The surface this antibody Fv covers is a stretch of β-strands and adjoining loops on a DUF2283 domain-containing protein from Cyanophyceae. It offers a hydrophobic patch of alanine, tyrosine and leucine, several acidic side chains, and backbone groups open to hydrogen bonding.

Target sequence: MNSIKYDPETDAAYLRIQDGNYIESEEISDGVILDYDENDNVIAVEFLGVSTLSPSHWQKLQSQLPAIAYGQLQAFFANPIHA

Starting Fv: VH: QVQLPESGPRLVKPSETLSLTCSVSGERIIYRIYQWTWIRQHPGKGLEWIGNIYYNGKAHYSPSLKTRLTISIDTSKNQFYLRLNSATAADTAVYYCARTYSSFALPPSGEGGMSVWGQGTTVTVSS VL: DIVMTQSPLSLPVTPGEPASISCRSSQSLLNSDGNNLLDWYLQKPGQSPQLLIYLASNRASGVPDRFSGSGSGTYFTLKISRVEAEDVGVYYCMQDLKRLFTFGQGTKVEIK

Structure prediction before any mutation:
């Protein structure tokens, strides 16, 4: 289980869901990007402009990620030290 | 397919500013966690990293060039830029732009490093 | 600055035989996640550089499996199990620790 990584200098974050060969990405809301392998499995989530994201930008992930991974996002965005 | 053509004047006079544009096609420049990178190669020499920039305008510069160097990004035009002030003959080189996956994030398989390069543009600094 | 030193600087090869290039860094390239931030690039004559290996040992997409990378910390090796004529060019190692990138001097691989 990988933890979410945050880079305060670029205000970007990354969560690896699983290993896989990257094929394509989809921006599902502004600054929220899903990375897919060749079988349409989500392998990572990328966040740009973390400090400006509202809950509506990332809460859409609830139906697209395993519950444990979504829980990590909830904990990350609830902690203002990342803002 | 992602492409990174470089453009700008091929001849620059000493003391003037060397200015180059990298135009990104095939993907949005704000897409994913990339470092948009400039590299140069002097005649008959090896590769030299110049600097990089992220989507948010944060940049890192080679210490040897930092006092003369500005890298900027325009996400609406899908471009990033190199400006090197007070050019000298020592700045004559082939200049490349590249797309570099960010090292703070573990890349998906096959996606690490500087995976996409431009074709390069030769800039000569001469009277 | 992290200094990257390659050996040898010139490597004459015979097609079909193995080749090995080493790269040494002035400090460890191992990050806190256990990854070595070391890449290998090839610049064929008249071309832009191309990525071969990232994170010390991972082949980039489309790179033949005759290329392999190994090593950790301060010492890294690129191996070509059987050199082909198309493998000629200049090979560079590069580090990207701490967001300041450094290339090695290059190793010119050429046919004997």
């Amino acid at each position: 289980m990988n933890s979410i990584k945050y880079d305060p200098e670029t205000d970007a974050a990354y969560l690896r869901i699983q290993d896989g060969n990257y094929i394509e990405s989809e921006e599902i809301s502004d600054g929220v990007i899903l990375d897919y392998d060749e079988n349409d499995n989500v392998i990572a989530v990328e966040f740009l402009g973390v400090s400006t994201l509202s809950p509506s930008h990332w809460q859409k992930l609830q139906s697209q990620l395993p519950a444990i991974a979504y829980g990590q996002l909830q904990a990350f965005f609830a902690n203002p030290i990342h803002a | 397919q992602v492409q990174l053509p470089e453009s700008g004047p091929r001849l620059v006079k000493p003391s003037e500013t060397l200015s180059l544009t990298c135009s990104v096609s095939g993907e949005r420049i704000i897409y994913r966690i990339y470092q948009w990178t400039w590299i140069r190669q002097h005649p008959g020499k090896g590769l030299e990293w110049i600097g990089n920039i992220y989507y948010n305008g944060k940049a890192h510069y080679s210490p040897s060039l930092k006092t003369r160097l500005t890298i900027s990004i325009d996400t609406s035009k899908n471009q990033f830029y190199l400006r090197l002030n007070s050019a000298t003959a020592a700045d004559t080189a082939v200049y490349y732009c590249a797309r570099t996956y960010s090292s703070f994030a573990l890349p998906p398989s096959g996606e690490g490093g500087m995976s996409v390069w431009g074709q390069g543009t030769t800039v000569t600094v001469s009277s | 600055d992290i200094v990257m030193t390659q050996s040898p600087l010139s490597l004459p090869v015979t097609p079909g035989e193995p080749a090995s290039i080493s790269c040494r860094s002035s400090q460890s390239l191992l990050n806190s996640d256990g990854n070595n931030l070391l890449d290998w690039y090839l610049q064929k004559p008249g071309q832009s550089p191309q990525l071969l290996i990232y994170l010390a040992s991972n082949r980039a997409s489309g790179v033949p499996d005759r290329f392999s990378g190994s090593g950790s910390g301060t010492y890294f090796t690129l191996k070509i199990s059987r050199v082909e004529a198309e493998d000629v060019g200049v090979y560079y190692c590069m580090q990207d620790l701490k967001r300041l990138f450094t290339f090695g001097q290059g190793t010119k691989v050429e046919i004997k």

All structures and binding effects described here are computed, not measured. Numbering runs sequentially along each chain rather than by an antibody scheme. Binder residues are marked heavy or light, and unmarked residues are the target's. Each candidate is made from, and compared with, the incumbent, the best design so far.

## Heavy Y55T and S109A

Heavy Tyr55 hydrogen-bonds to the backbone of Thr10, Asp11 and Gly49 and rests on Leu48; heavy Ser109 pairs backbones with Gly20. Are these replacements likely to harm binding?

Yes, likely very harmful, so the starting design stays. No reliable complex emerges, perhaps because threonine lacks tyrosine's reach, though either replacement could contribute.

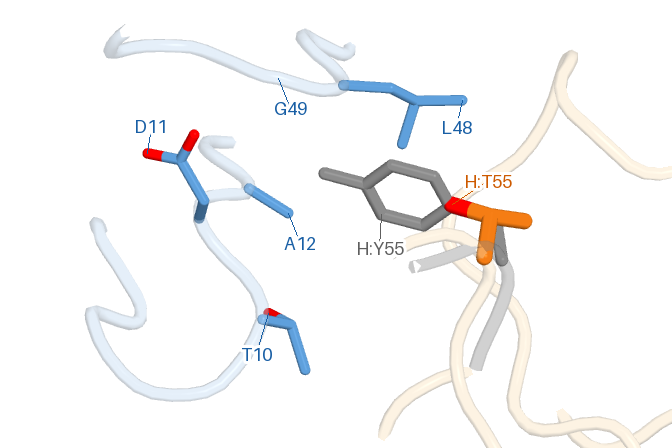
Heavy Y55T, old side chain gray and new orange, with target Thr10, Asp11, Leu48 and Gly49 in blue. The close-ups each come from a single predicted structure, whose polar contacts are dashed; only those that persist from model to model count as bonds in the text.

## Heavy Y31H

Heavy Tyr31 lies against Ser25 and Glu27, bonding to the Ser25 backbone. Is histidine expected to enhance or reduce affinity?

It is expected to enhance it, and this candidate becomes the incumbent. Histidine keeps only the Ser25 packing, while heavy Tyr55 gains packing against Thr10. The smaller ring may let neighboring loops settle better.

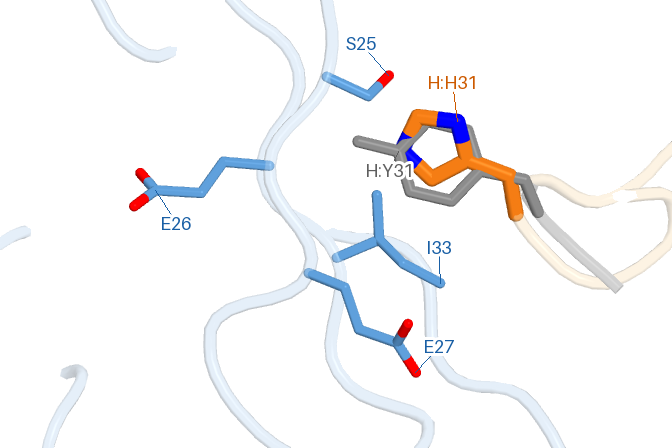
Heavy Y31H beside Ser25 and Glu27.

## Heavy H31F, Y55R and S109G

Heavy His31 touches Ser25, heavy Tyr55 grips the target backbone, and heavy Ser109 now bonds to Asn21. Any binding benefit from replacing them?

None; the set is a predicted liability and is dropped. Phenylalanine still touches Ser25, and arginine reaches Glu27 and Leu48, but glycine makes little contact. Losing the tyrosine and serine hydrogen bonds may outweigh the new salt bridge.

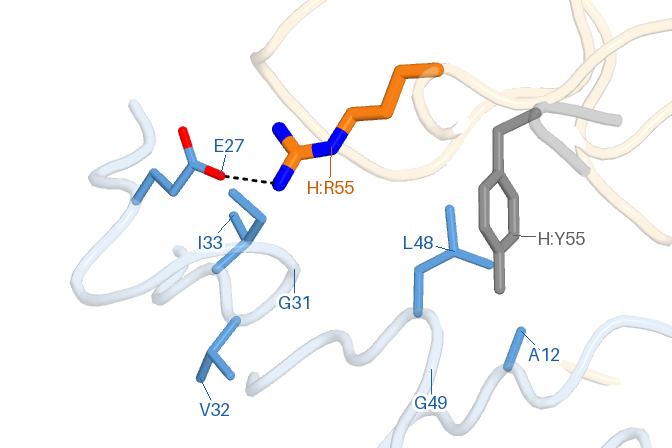
Heavy Y55R with Glu27, Leu48 and Gly49.

## Heavy L106Y, light D33S

Heavy Leu106 leans on Arg16 and bonds through its backbone to Tyr14; light Asp33 forms a salt bridge with Lys5. Does this candidate gain or lose affinity?

It is predicted to lose heavily and is discarded. No dependable pose is found, and added bulk or lost charge could be responsible.

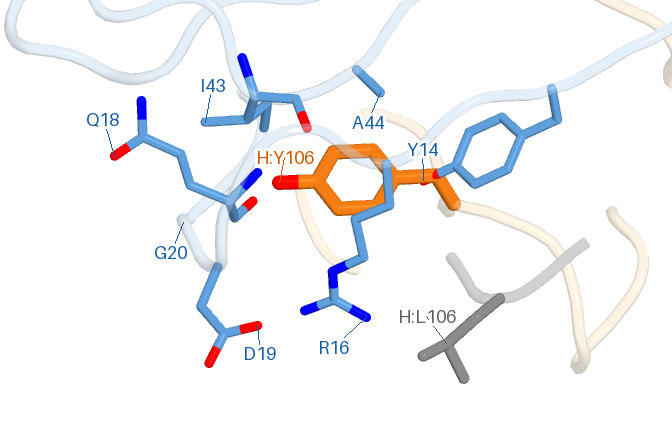
Heavy L106Y laid onto the earlier pose, near Tyr14 and Arg16.

## Heavy R32H, S109Y and E111V

Heavy Arg32 forms salt bridges with Asp35 and Glu46, heavy Ser109 bonds to Asn21, and heavy Glu111 touches Tyr22. Is this combination likely to be harmful?

Yes, likely harmful, and the incumbent stays. Histidine hydrogen-bonds to Glu46, tyrosine only grazes the target, and valine finds no steady partner. Contacts seem to be surrendered with little in return.

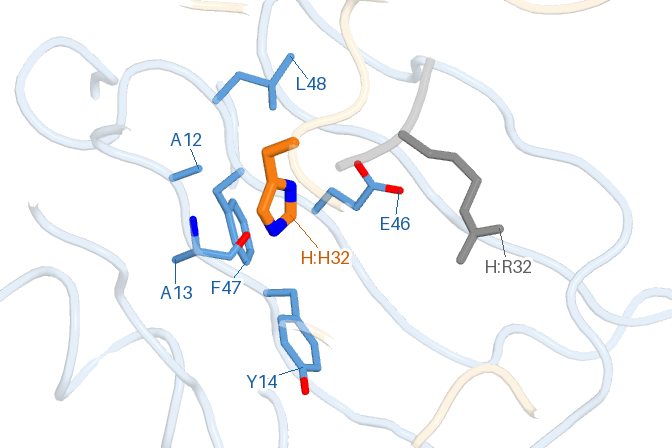
Heavy R32H near Glu46 and Leu48, with the old binder laid onto the new pose.

## Heavy L106M, light D33N

Heavy Leu106 meets Tyr14 and Arg16, and light Asp33 pairs with Lys5. Should these conservative replacements enhance or reduce affinity?

A large reduction is expected, so neither is kept. The complex cannot be placed with confidence. Asparagine cannot form the salt bridge, but its effect is not separated from methionine's.

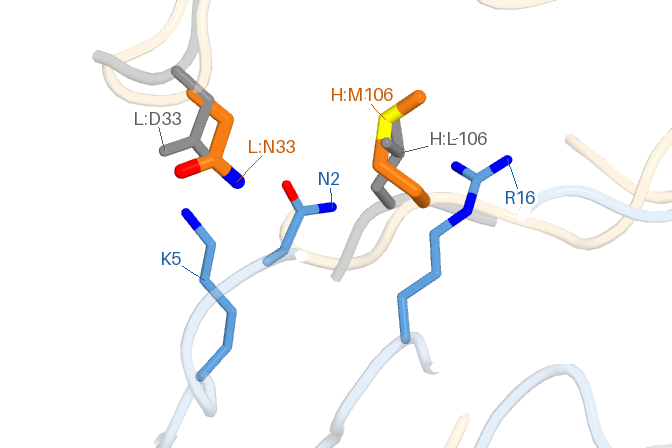
Heavy L106M and light D33N laid onto the earlier pose, near Lys5 and Arg16.

## Heavy I30E and A105E

Heavy Ile30 brushes target Ile33 and Leu48, while heavy Ala105 sits on Tyr14. Any benefit from two glutamates?

None; they are a severe predicted liability and are rejected. Neither finds a firm partner, and heavy Leu106 and heavy Pro107 lose contacts with Arg16. Extra negative charge probably suits these largely nonpolar spots poorly.

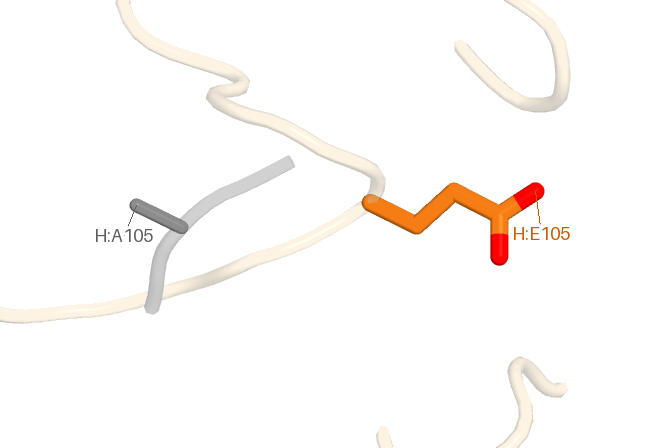
Heavy A105E, with the old binder laid onto the new pose and no target residue close enough to draw.

## Heavy L106I

Heavy Leu106 contacts Tyr14 and Arg16. Does its isomer gain or lose affinity?

It loses a great deal in the prediction, and leucine stays. Local contacts survive, with an added backbone bond to Arg16, but contacts with Thr10, Ala12 and Asn21 go elsewhere. Branching next to the backbone may shift the loop.

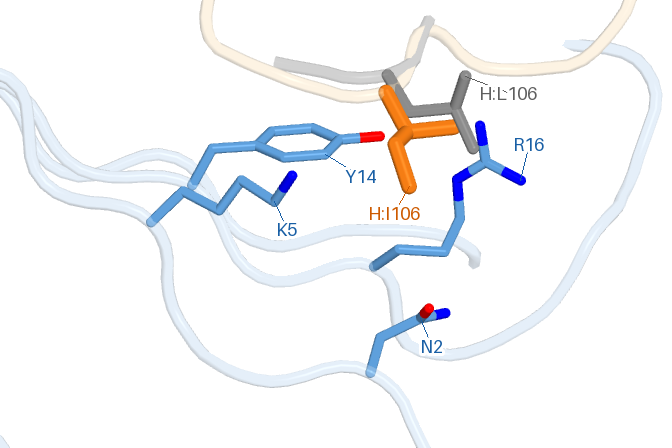
Heavy L106I with Lys5, Tyr14 and Arg16.

## Heavy R32G and P108R

Heavy Arg32 pairs with Asp35 and Glu46; heavy Pro108 nestles against Tyr22 and Ile43. Is replacing both likely to hurt?

No, likely neutral, and the incumbent remains. Glycine makes scant contact, the new arginine keeps Tyr22, and heavy His31 picks up Glu46, possibly offsetting the lost salt bridges.

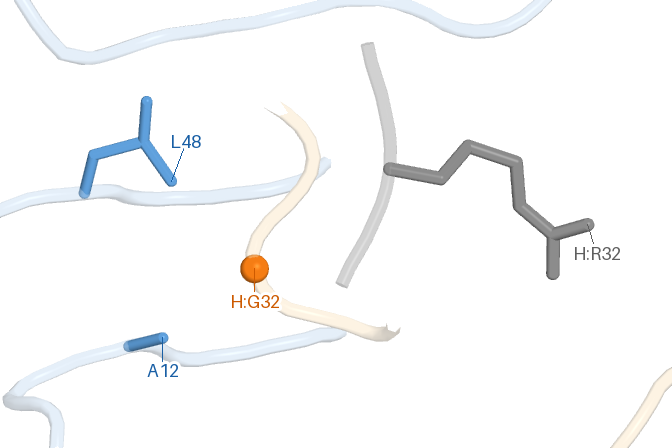
Heavy R32G near Ala12 and Leu48, with the old binder laid onto the new pose.

## Heavy P108L, light D33R

Heavy Pro108 touches Tyr22 and Ile43, and light Asp33 pairs with Lys5. Is affinity expected to rise or fall?

It is expected to fall sharply, so the pair is dropped. No trustworthy pose results. Arginine may repel Lys5, and removing proline may loosen the loop.

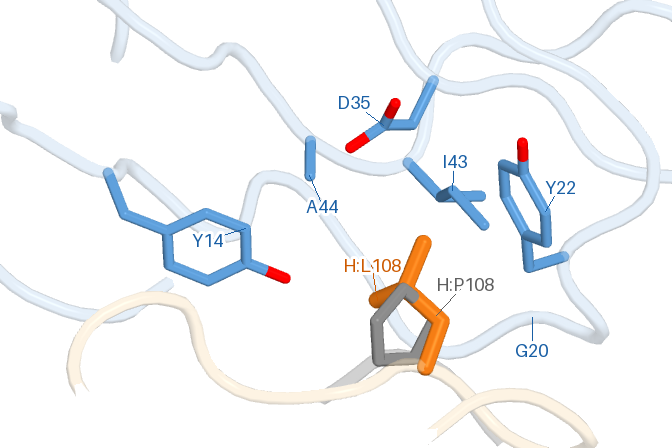
Heavy P108L with Tyr22 and Ile43.

## Heavy R32E, N56A and F104D

Heavy Arg32 pairs with Asp35 and Glu46, heavy Asn56 bonds to the Glu9 and Thr10 backbone, and heavy Phe104 covers Lys5 to Asp7, Ala12 and Ala13. Any binding benefit here?

None; the predicted cost is large, and nothing is kept. Without a reliable complex the cause is uncertain, but both new acids would probably face target acids.

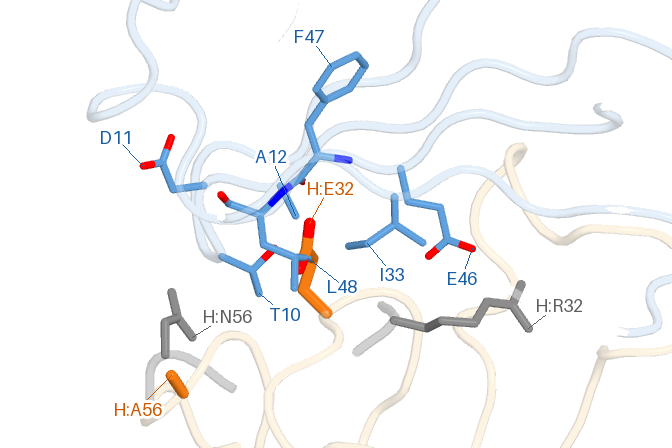
Heavy R32E and N56A laid onto the earlier pose, near Thr10 and Glu46.

## Heavy Y55L

Heavy Tyr55 bonds to the backbone of Thr10, Asp11 and Gly49 and lies against Thr10 and Leu48. Does leucine gain or lose affinity?

It is computed to lose heavily, so tyrosine stays. Leucine holds no steady contact, and heavy Arg32 loses its salt bridges. This lone replacement suggests that the site needs tyrosine's long ring and hydroxyl.

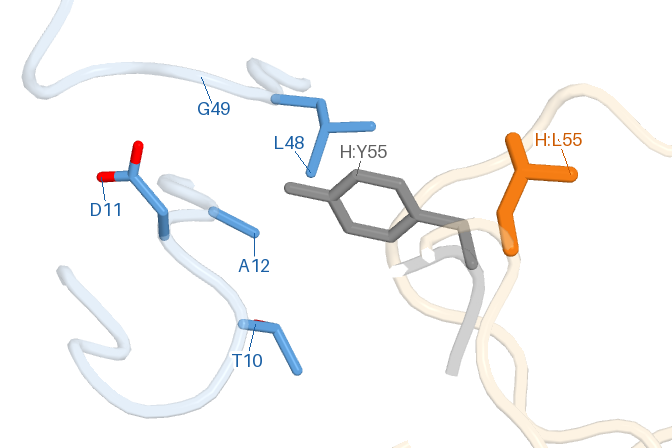
Heavy Y55L with Thr10, Asp11, Leu48 and Gly49.

## Heavy Y55K, K58P and P108I

Heavy Tyr55 holds the target backbone, heavy Lys58 touches Glu9, and heavy Pro108 meets Tyr22 and Ile43. Are these replacements likely to be harmful?

Yes, likely very harmful, and all are discarded. No convincing pose appears. Losing tyrosine is a plausible cause, though adding one proline and removing another could also distort the loops.

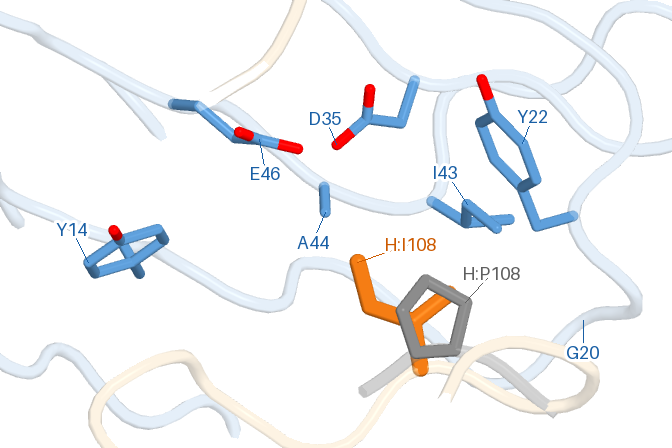
Heavy P108I with Tyr14, Tyr22 and Ile43.

## Heavy F104L and S109I

Heavy Phe104 spans Lys5 to Asp7, Ala12 and Ala13; heavy Ser109 bonds to Asn21. Is this pair expected to enhance or reduce affinity?

It is expected to reduce it, and the incumbent stands. Leucine touches only Asp7, while isoleucine meets Tyr14, Tyr22 and Ala44. The new packing apparently fails to repay what is lost, including heavy Ile33's packing against Glu46.

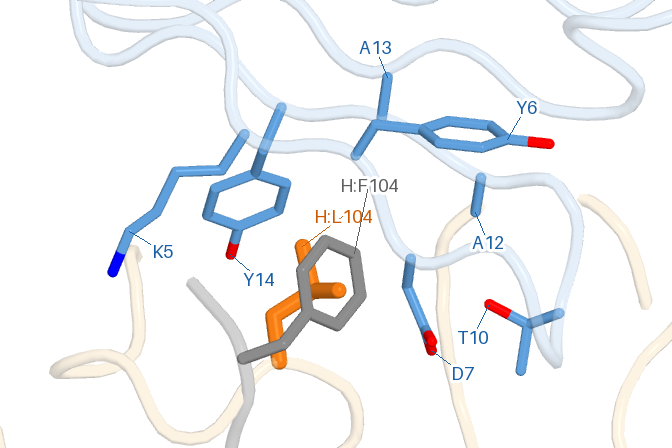
Heavy F104L with Lys5, Asp7 and Ala12.

## Heavy R32M, F104I and E111D

Heavy Arg32 pairs with Asp35 and Glu46, heavy Phe104 covers the strands around Asp7 and Ala12, and heavy Glu111 touches Tyr22. Any benefit from this trio?

Yes, a predicted benefit, making it the incumbent. Methionine lies across Ala12, Ala13, Tyr14, Glu46 and Leu48, and both its backbone and heavy His31 bond to Glu46. Isoleucine touches only Asp7, and aspartate has no steady partner. Covering the hydrophobic patch plausibly helps, though no replacement is tested alone.

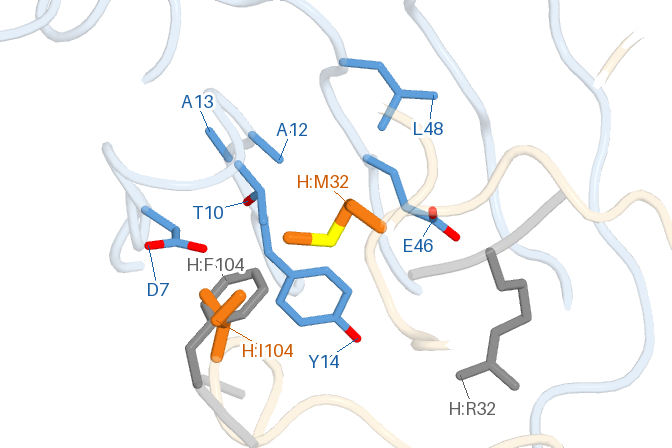
Heavy R32M and F104I near Asp7, Tyr14 and Glu46, with the old binder laid onto the new pose.

## Heavy L106T

Heavy Leu106 now bonds through its backbone to Lys5. Does threonine gain or lose affinity?

It loses modelled affinity and is not kept. Its backbone bonds to Tyr14 and Arg16 instead. Like isoleucine, threonine branches near the backbone, which may disfavor the loop's preferred shape.

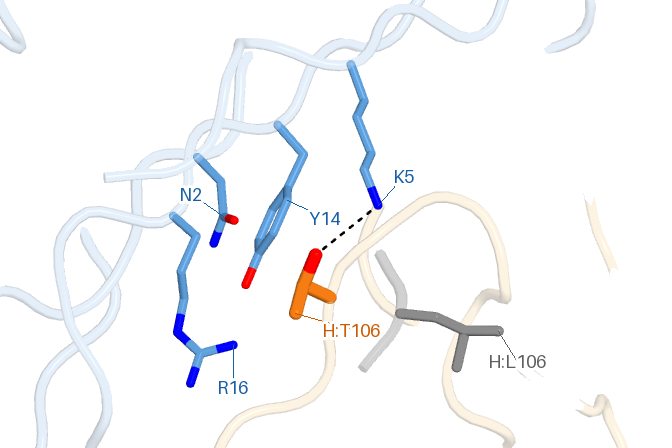
Heavy L106T with Lys5, Tyr14 and Arg16.

## Heavy I30R and S102F

Heavy Ile30 rests on Leu48, and heavy Ser102 has no steady contact. Are these larger side chains likely to harm binding?

No, likely beneficial, and both are kept. Arginine retains Leu48 and forms salt bridges with Glu27 and Asp30, while phenylalanine lies against Asp7 and Thr10. Charge matching and added coverage may both contribute.

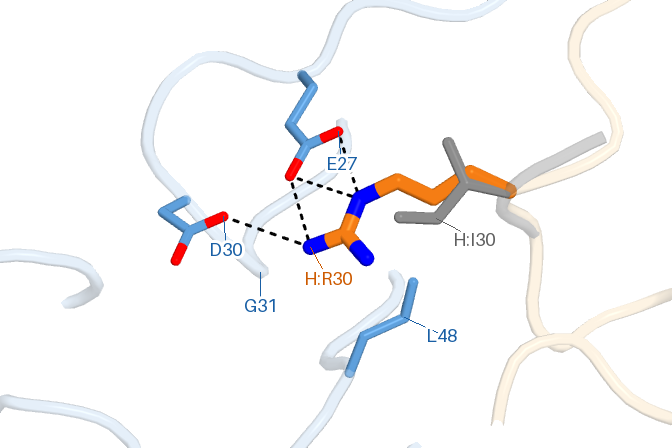
Heavy I30R with Glu27, Asp30 and Leu48.

## The resulting design

The best design overall carries heavy I30R, Y31H, R32M, S102F, F104I and E111D. It is predicted to bind far better than the start, with a confidently modelled interface.

Final Fv: VH: QVQLPESGPRLVKPSETLSLTCSVSGERIRHMIYQWTWIRQHPGKGLEWIGNIYYNGKAHYSPSLKTRLTISIDTSKNQFYLRLNSATAADTAVYYCARTYFSIALPPSGDGGMSVWGQGTTVTVSS VL: DIVMTQSPLSLPVTPGEPASISCRSSQSLLNSDGNNLLDWYLQKPGQSPQLLIYLASNRASGVPDRFSGSGSGTYFTLKISRVEAEDVGVYYCMQDLKRLFTFGQGTKVEIK

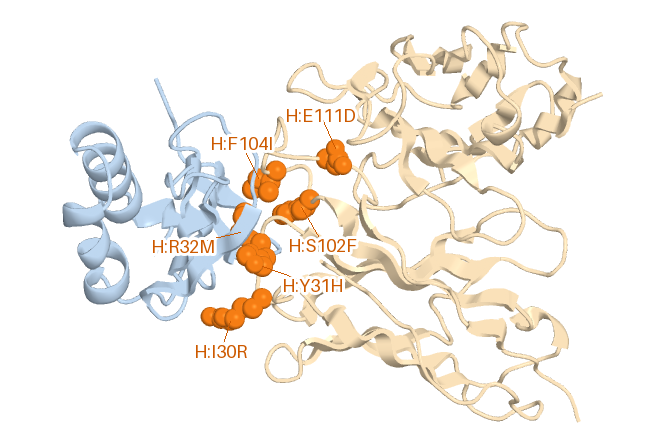
The final complex, target pale blue and binder pale orange, with side chains that differ from the start as orange spheres.

## What does this target want from a binder?

The predictions favor tyrosine at heavy 55, holding the target backbone alongside heavy Asn56. They favor methionine at heavy 32 on the hydrophobic patch, histidine at heavy 31 toward Ser25 and Glu46, and nonpolar side chains at heavy 102 and 104. Positive charges suit the acidic edges: heavy Arg28 and heavy Arg30 near Glu27, and light Arg99 near Asp7 and Glu9. Of the retained replacements, only heavy Y31H is tested alone.

The predictions disfavor replacing heavy Tyr55 or heavy Leu106, although the final contacts do not explain the leucine's importance. On the weaker evidence of combined replacements, they also argue against changing light Asp33 or putting acids at heavy 30, 32, 104 and 105.